Biochemist: The target is serine O-acetyltransferase from Escherichia coli, an enzyme of cysteine biosynthesis, and the binder is a 75-residue minibinder.

Target: MLHWWRTFLPHPISIVIGANSIGENCTIFQNVTIGAKTLDIVYNRNVRPLIGNNVTISAGAVVVGPVAINDNVFLGANCVVVNSIESGVIVGGVPAKILGKLTL

Starting binder: QEYIVTIEGVDADDVTVTRIGADADADAEDADYTVVQDSDDTVTVTIVDDADDEDLVGYNITFNGAKVRLPVPRQ

Predicted structure:
Amino acid sequence: MLHWWRTFLPHPISIVIGANSIGENCTIFQNVTIGAKTLDIVYNRNVRPLIGNNVTISAGAVVVGPVAINDNVFLGANCVVVNSIESGVIVGGVPAKILGKLTL
Amino acid sequence: QEYIVTIEGVDADDVTVTRIGADADADAEDADYTVVQDSDDTVTVTIVDDADDEDLVGYNITFNGAKVRLPVPRQ
């Protein structure tokens, strides 16, 4: 039985996946780090990011801490996300800020 | 070319790599990938250059109910 792909890694090089959860139809590029903001030796899911549906995480992006990336968000290359992000936006920079609305 | 994905919060025994081919999805053999327990809860999956399997479309890595799709490592 075929299932829908949950997440696609088009360039799976140096990716760290330490999220609490990842939704459907996400794309994660190379050199992305998703994890806890501080040392988490025992893997505490409550201090790790929640990734929603239809999220694109561009190369070199960092997502850390107990934050939620809501549905339909585009994270720009080399951005650092340390706060939750509302649905339907493009973010970038360090720390990541809303750059505009995601169209299409 | 070499693919490297590190997964936190898992044991290597709970990480499955599946080859995706023309016939049907199947568990991958150890010839073209490794799954290494780096620490108590961190696992690294490495996929190296595929040796001439023309039916191979890609790989799935399954862990904690999640499934991620990787392409075949070629130029």
């Amino acid at each position: 039985m075929l299932h829908w792909w949950r997440t696609f890694l088009p360039h799976p090089i140096s990716i760290v996946i330490g999220a609490n959860s990842i939704g459907e139809n996400c794309t994660i590029f190379q050199n992305v780090t998703i994890g806890a903001k501080t040392l988490d030796i025992v893997y505490n899911r409550n201090v790790r990011p929640l990734i929603g549906n239809n999220v694109t995480i561009s190369a070199g992006a960092v997502v850390v801490g107990p934050v939620a990336i809501n549905d339909n968000v585009f994270l720009g290359a080399n951005c650092v996300v340390v706060n939750s992000i509302e649905s339907g936006v493009i973010v970038g920079g360090v720390p990541a800020k809303i750059l505009g609305k995601l169209t299409l | 070319q070499e693919y490297i994905v590190t997964i936190e919060g898992v044991d290597a025994d709970d990480v499955t790599v599946t080859r995706i081919g023309a016939d049907a999805d199947a568990d991958a053999e150890d010839a073209d990938y490794t799954v290494v327990q780096d620490s108590d809860d961190t696992v690294t999956v490495t996929i190296v250059d595929d040796a001439d399997d023309e039916d191979l479309v890609g790989y799935n890595i399954t862990f904690n109910g999640a499934k991620v799709r990787l392409p075949v490592p070629r130029q």

Where do they meet?

Structural biologist: The binder's first strand pairs with the target's backbone from P12 to I17, and its sixth with T7 and L9. Target Y43 and R48 flank the site. Every structure and outcome here is computed, and none is verified by measurement.

Biochemist: The first trial changes the binder's E to K at position 8 and R to D at position 69. E8 forms a salt bridge with target R48, and R69 pairs with target T7 and L9. Tighter or looser?

Structural biologist: Neither, really, in the prediction. The pose differs, the salt bridge goes, and D69 has no steady contact, though K8 keeps its backbone bond to target I17. The rearrangement may offset the losses. The starting design remains the running best.

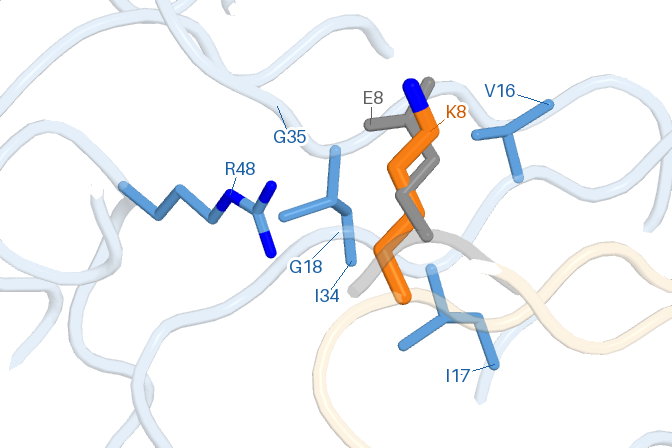
E to K at position 8 near target V16, I17 and R48, with the old side chain gray, the new one orange and target residues blue. Throughout, dashed lines are the polar contacts of just the one model drawn; the description keeps to bonds found in a majority of the models.

Biochemist: Does K to E at position 67, which lies against target R6 and bonds to T7, weaken or strengthen the grip?

Structural biologist: The predicted grip is essentially unchanged. E67 keeps both contacts, and backbone bonding probably cares little about charge. We leave it behind.

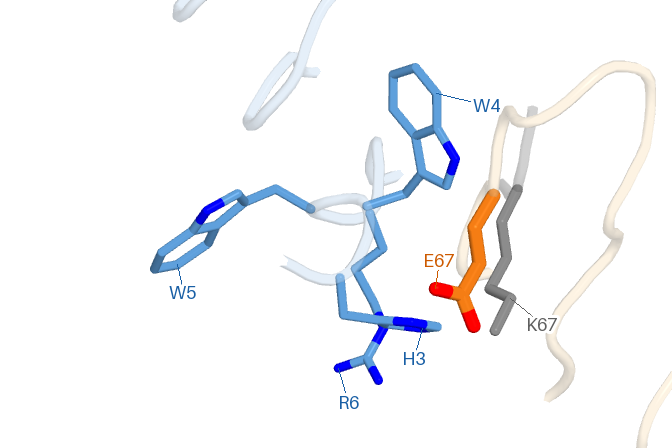
K to E at position 67 near target W4, W5 and R6.

Biochemist: Classify V to I at position 5, E to V at position 8 and D to G at position 41. These residues touch target L9, P12 and I17; V16 and R48; and Y43, respectively.

Structural biologist: Predicted binding decreases, and no reliable pose emerges. Losing both acidic side chains near Y43 and R48 may contribute, but the changes can't be separated.

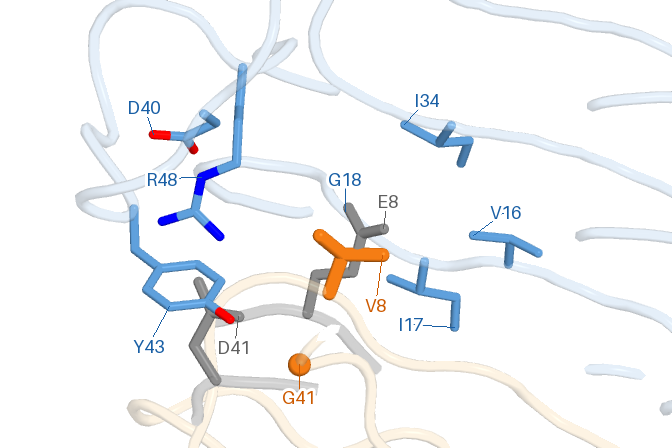
E to V at position 8 and D to G at position 41 near target V16, Y43 and R48.

Biochemist: Take I to K at position 7, D to L at position 25 and R to K at position 69. I7 grazes target I17, D25 has no steady contact, and R69 pairs with the target's backbone. These would impair recognition. True?

Structural biologist: True, severely, in the prediction, which can't place the binder with confidence. A charge beside hydrophobic I17 is one suspect.

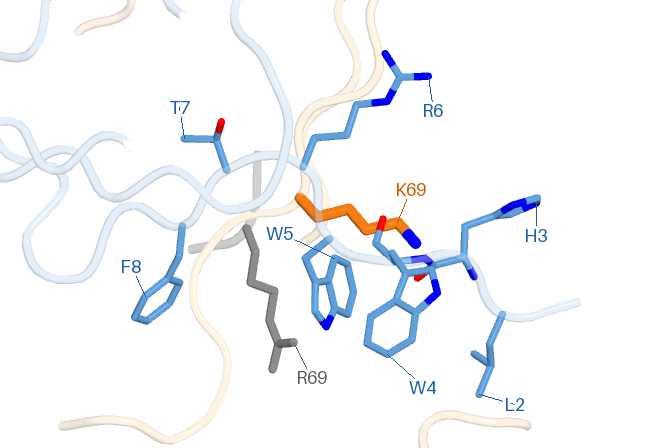
R to K at position 69, overlaid on the earlier pose, near target R6, T7 and F8.

Biochemist: Next are T to S at position 6, E to S at position 8 and K to L at position 67. T6 and E8 rest on target V16, and K67 on R6. Tighter or looser?

Structural biologist: Much looser, by prediction, with no dependable pose. Serines would cover V16 less well and favor a strand less than threonine does, which may contribute.

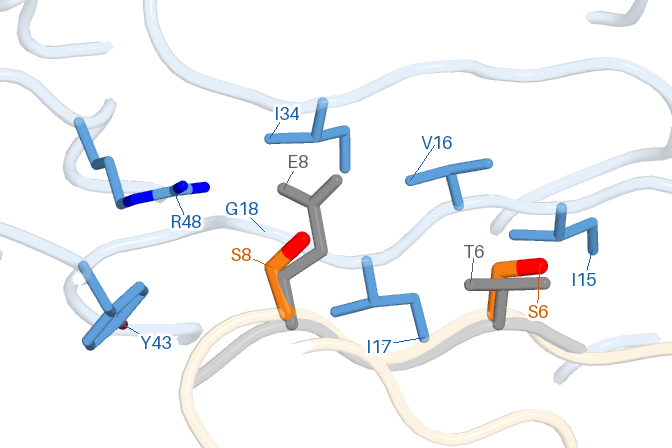
E to S at position 8 and T to S at position 6, overlaid on the earlier pose, near target V16, I17 and R48.

Biochemist: What does I to K at position 20, a second-strand residue without steady target contact, do to the grip?

Structural biologist: Essentially nothing, the model says. K20 also makes no lasting contact, the likely reason. Binder K67 gains target W4 while E8 packs less on R48. The running best stands.

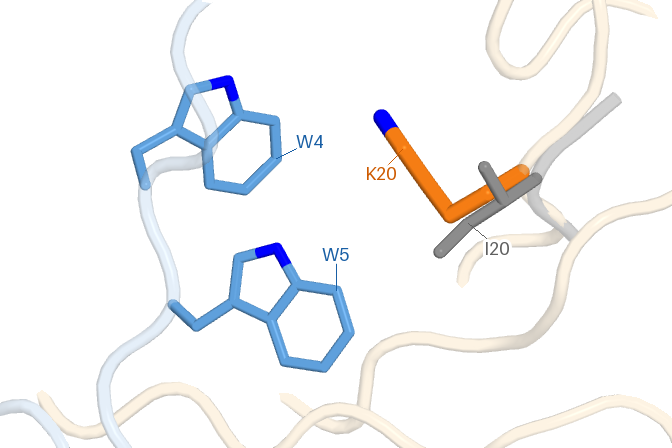
I to K at position 20 near target W4 and W5.

Biochemist: Classify V to W at position 5, A to T at position 66 and V to A at position 68. Both valines pack against target L9, while A66 has no steady partner.

Structural biologist: A large predicted decrease, with the pose uncertain. Tryptophan may crowd the hydrophobic patch while alanine underfills it.

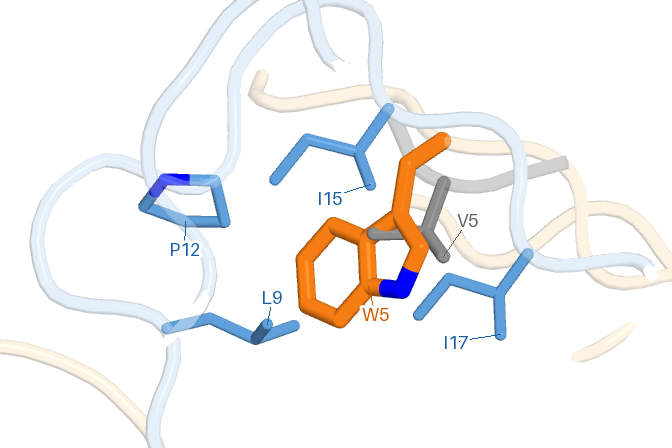
V to W at position 5 near target L9, P12, I15 and I17.

Biochemist: Consider I to R at position 7, E to R at position 8 and D to E at position 41, which border target I17, R48 and Y43, respectively. Recognition would suffer. True?

Structural biologist: True, predicted recognition falls sharply and no convincing pose remains. Added positive charge near R48 could be unfavorable, though the variant with K8 held level, so charge at position 8 can't be the whole story.

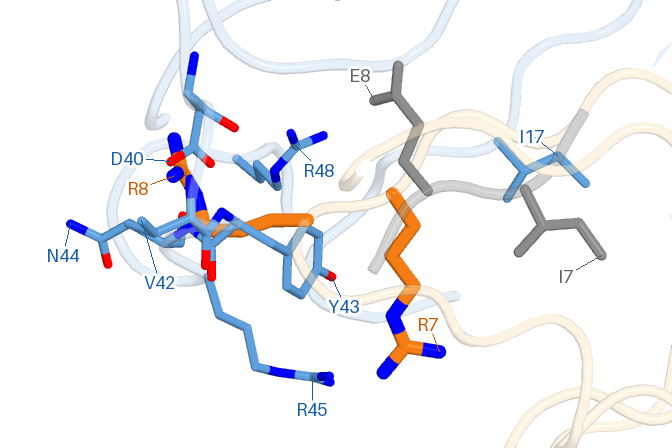
E to R at position 8 and I to R at position 7, overlaid on the earlier pose, near target I17, Y43 and R48.

Biochemist: Tighter or looser after D to M at position 25, a loop residue off the interface?

Structural biologist: Neither, as computed. M25 likewise finds no partner, presumably being too distant, and isn't kept.

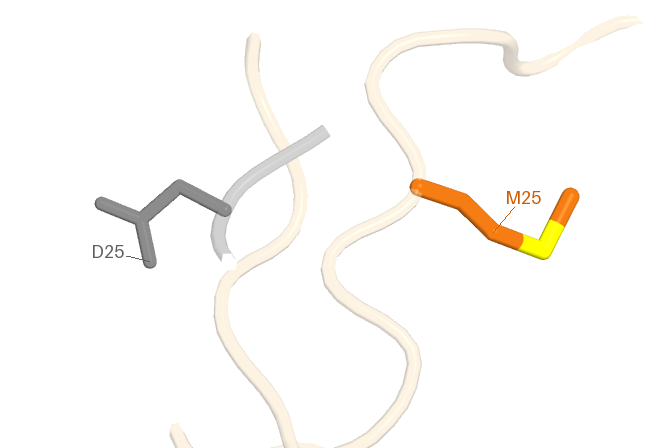
D to M at position 25, with no target residue close enough to draw.

Biochemist: Does I to A at position 4 weaken or strengthen the grip? I4 makes backbone bonds with target P12, S14 and I15.

Structural biologist: It strengthens the predicted grip, giving a new running best. A4 keeps the bonds to P12 and S14, binder T42 gains a hydrogen bond to target Y43, and binder V5 leaves P12. A smaller side chain may let the strand settle better, though the contacts don't establish that.

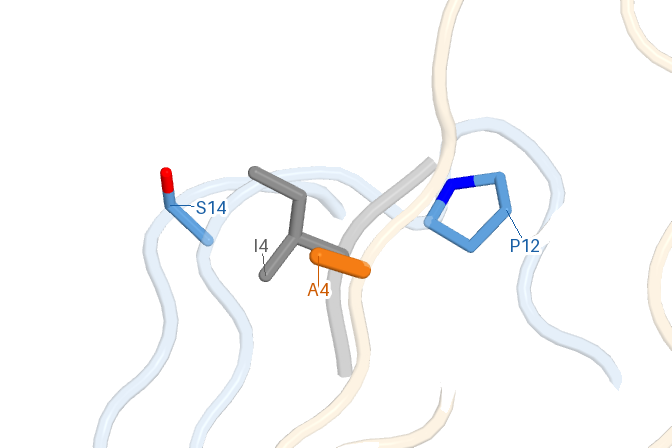
I to A at position 4 near target P12 and S14.

Biochemist: Classify Q to S at position 1, which has no steady target contact.

Structural biologist: Unchanged, in the model. S1 stays free too, so the terminus probably matters little. We keep Q1.

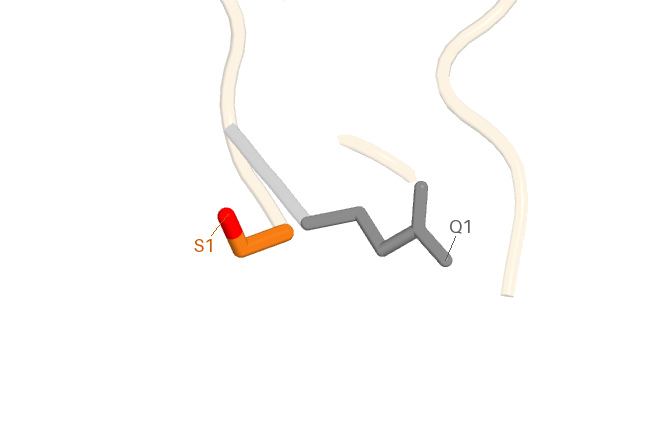
Q to S at position 1, with no target residue close enough to draw.

Biochemist: Now F to L at position 63, N to L at position 64 and V to I at position 68. F63 packs on target I17, N64 brushes R45, and V68 meets T7 and L9. These would impair recognition. True?

Structural biologist: True, as predicted. L63 leaves I17 and only skims target W4, L64 skims H3, and I68 retains just L9. Thinner hydrophobic packing is a plausible cause.

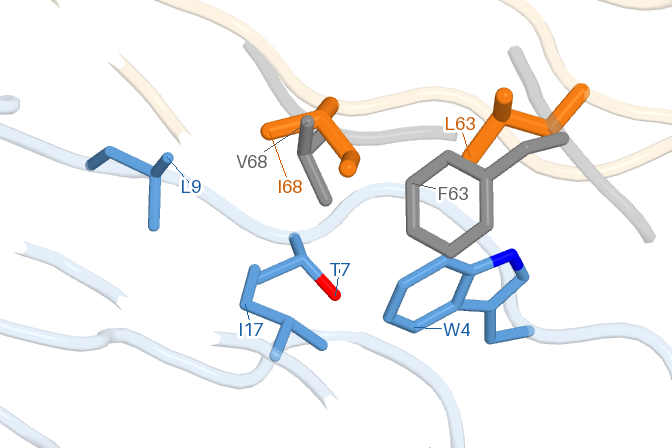
V to I at position 68 and F to L at position 63 near target W4, T7, L9 and I17.

Biochemist: Tighter or looser after E to N at position 8 with V to I at position 68? E8 now touches target Y43 as well as R48, and V68 sits on T7 and L9.

Structural biologist: Far looser, the prediction says, without a trustworthy pose. Neutral asparagine can't form the salt bridge, but I68 also appears in the previous setback, so either could matter.

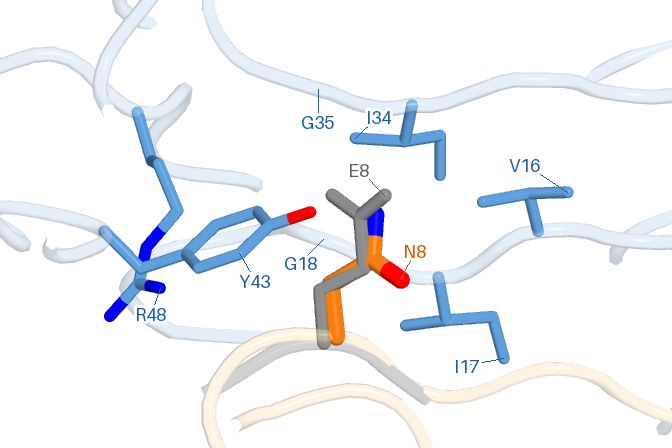
E to N at position 8 near target V16, Y43 and R48.

Biochemist: How does the grip respond to V to A at position 5, K to L at position 67 and V to A at position 68? V5 contacts target L9 and I17, and the others lie along R6, T7 and L9.

Structural biologist: The modelled grip weakens, in a different pose. A5 just reaches target I15, while L67 and A68 lose steady contact. Alanines are probably too short to sustain the packing.

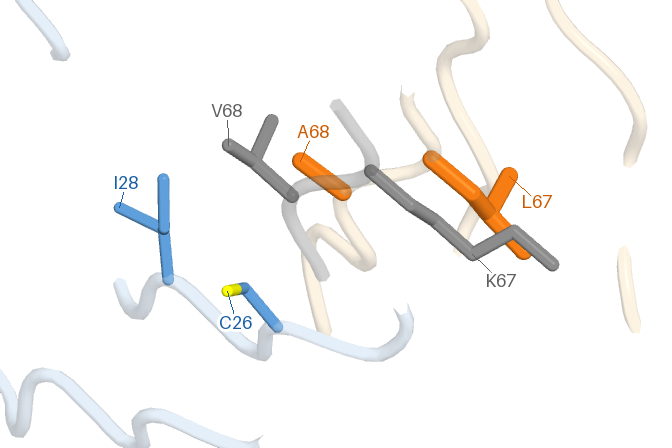
K to L at position 67 and V to A at position 68, shown in the variant's pose near target C26 and I28.

Biochemist: Classify E to M at position 8, F to H at position 63 and A to N at position 66. E8 engages target R48, F63 covers I17, and A66 is free.

Structural biologist: Decreased, by prediction. M8 keeps target V16, I17 and G18 but loses Y43 and R48. The more polar H63 leaves I17, and N66 only brushes W5. Lost charge pairing and hydrophobic cover may both contribute.

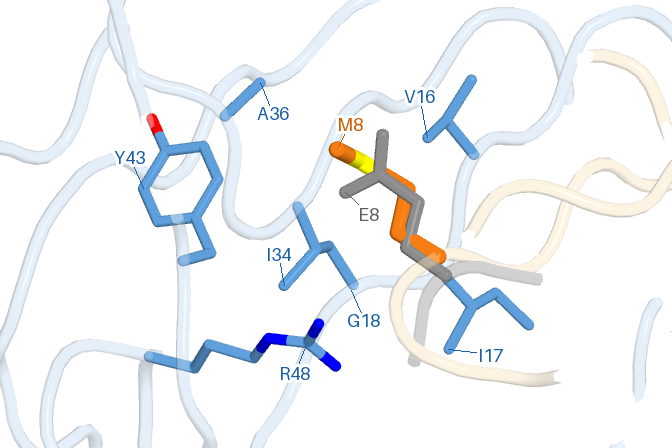
E to M at position 8 near target V16, Y43 and R48.

Biochemist: Take Y to I at position 3 and P to I at position 73. Y3 rests on target P12, and P73 has no steady contact. Recognition would suffer. True?

Structural biologist: Not true; predicted recognition improves greatly, making this the running best. The pose shifts. I3 packs on target I13, and I73 grazes Q30. Binder A4 now pairs with I13, V5 trades L9 for I15, and V68 gains I22. Branched aliphatic side chains seem to suit this isoleucine-rich surface, though neither change is tested alone.

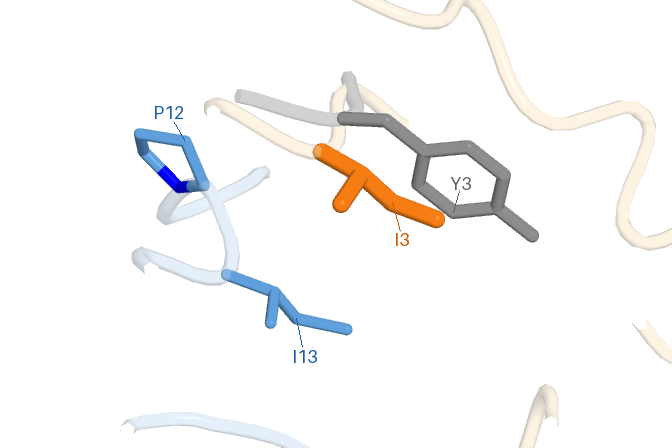
Y to I at position 3 near target P12 and I13.

Biochemist: Tighter or looser after G to P at position 21, V to A at position 45 and D to N at position 49? None steadily touches the target.

Structural biologist: Tighter, as computed, and all are carried forward. The new residues stay off the interface, while binder E8 loses target Y43 and R69 loses a bond to N25's backbone. The contacts don't explain the gain.

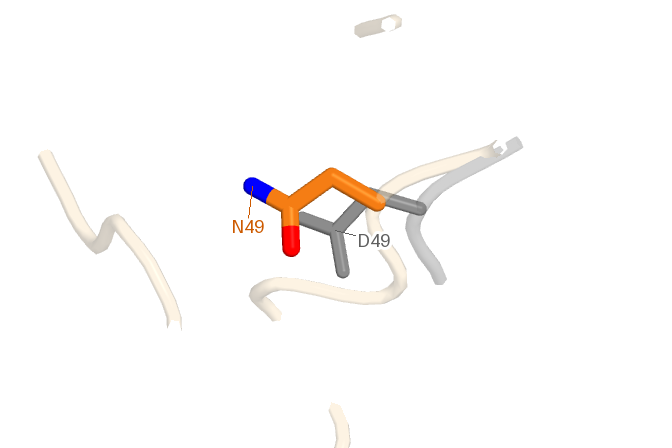
D to N at position 49, with no target residue close enough to draw.

Biochemist: Do I to M at position 7 and I to V at position 73 weaken or strengthen the grip? I7 skims target I17, and I73 now packs on I13 and Q30.

Structural biologist: They strengthen it in the prediction, and both are kept. The new residues hold the same contacts, and binder I3 gains target I15. Slightly less bulk at position 73 may give I3 room, but the credit can't be divided.

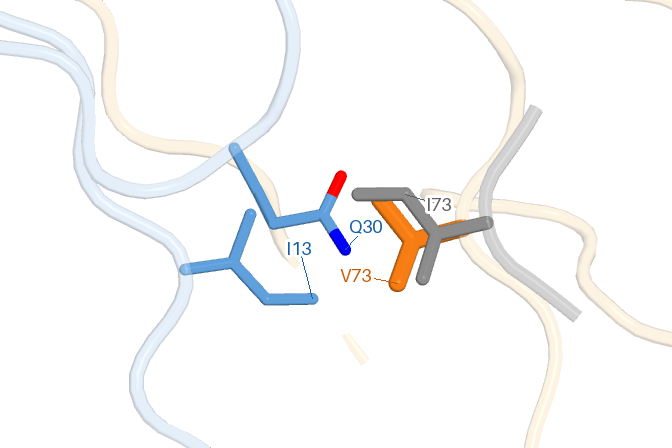
I to V at position 73 near target I13 and Q30.

Biochemist: Which design is best overall, and what does this target want?

Structural biologist: That last one, predicted to bind far better than the start, with a confidently modelled interface.

Final binder: QEIAVTMEGVDADDVTVTRIPADADADAEDADYTVVQDSDDTVTATIVNDADDEDLVGYNITFNGAKVRLPVVRQ

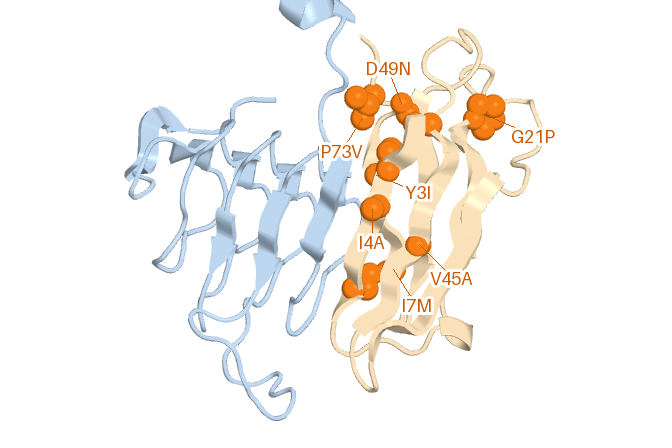
The whole final complex, with the target pale blue, the binder pale orange and side chains that differ from the start as orange spheres.

Structural biologist: The predictions favor backbone pairing along two edges: binder A4, T6 and E8 with target I13, I15 and I17, and binder R69 with target C26 and I28. They favor a small residue at position 4, and branched aliphatic ones at 3, 5, 68 and 73 against target I13, I15, I17, I22 and I28. Aromatic F63 covers target I17, P71 rests on T27 and F29, and acidic E8 and D41 meet R48 and Y43.

Variants with a charge at position 7, alanine or tryptophan at 5, alanine or isoleucine at 68, or no phenylalanine at 63 are all predicted to bind worse, as are most that replace E8. Those changes come in combinations and precede the final pose, so avoiding them is a precaution.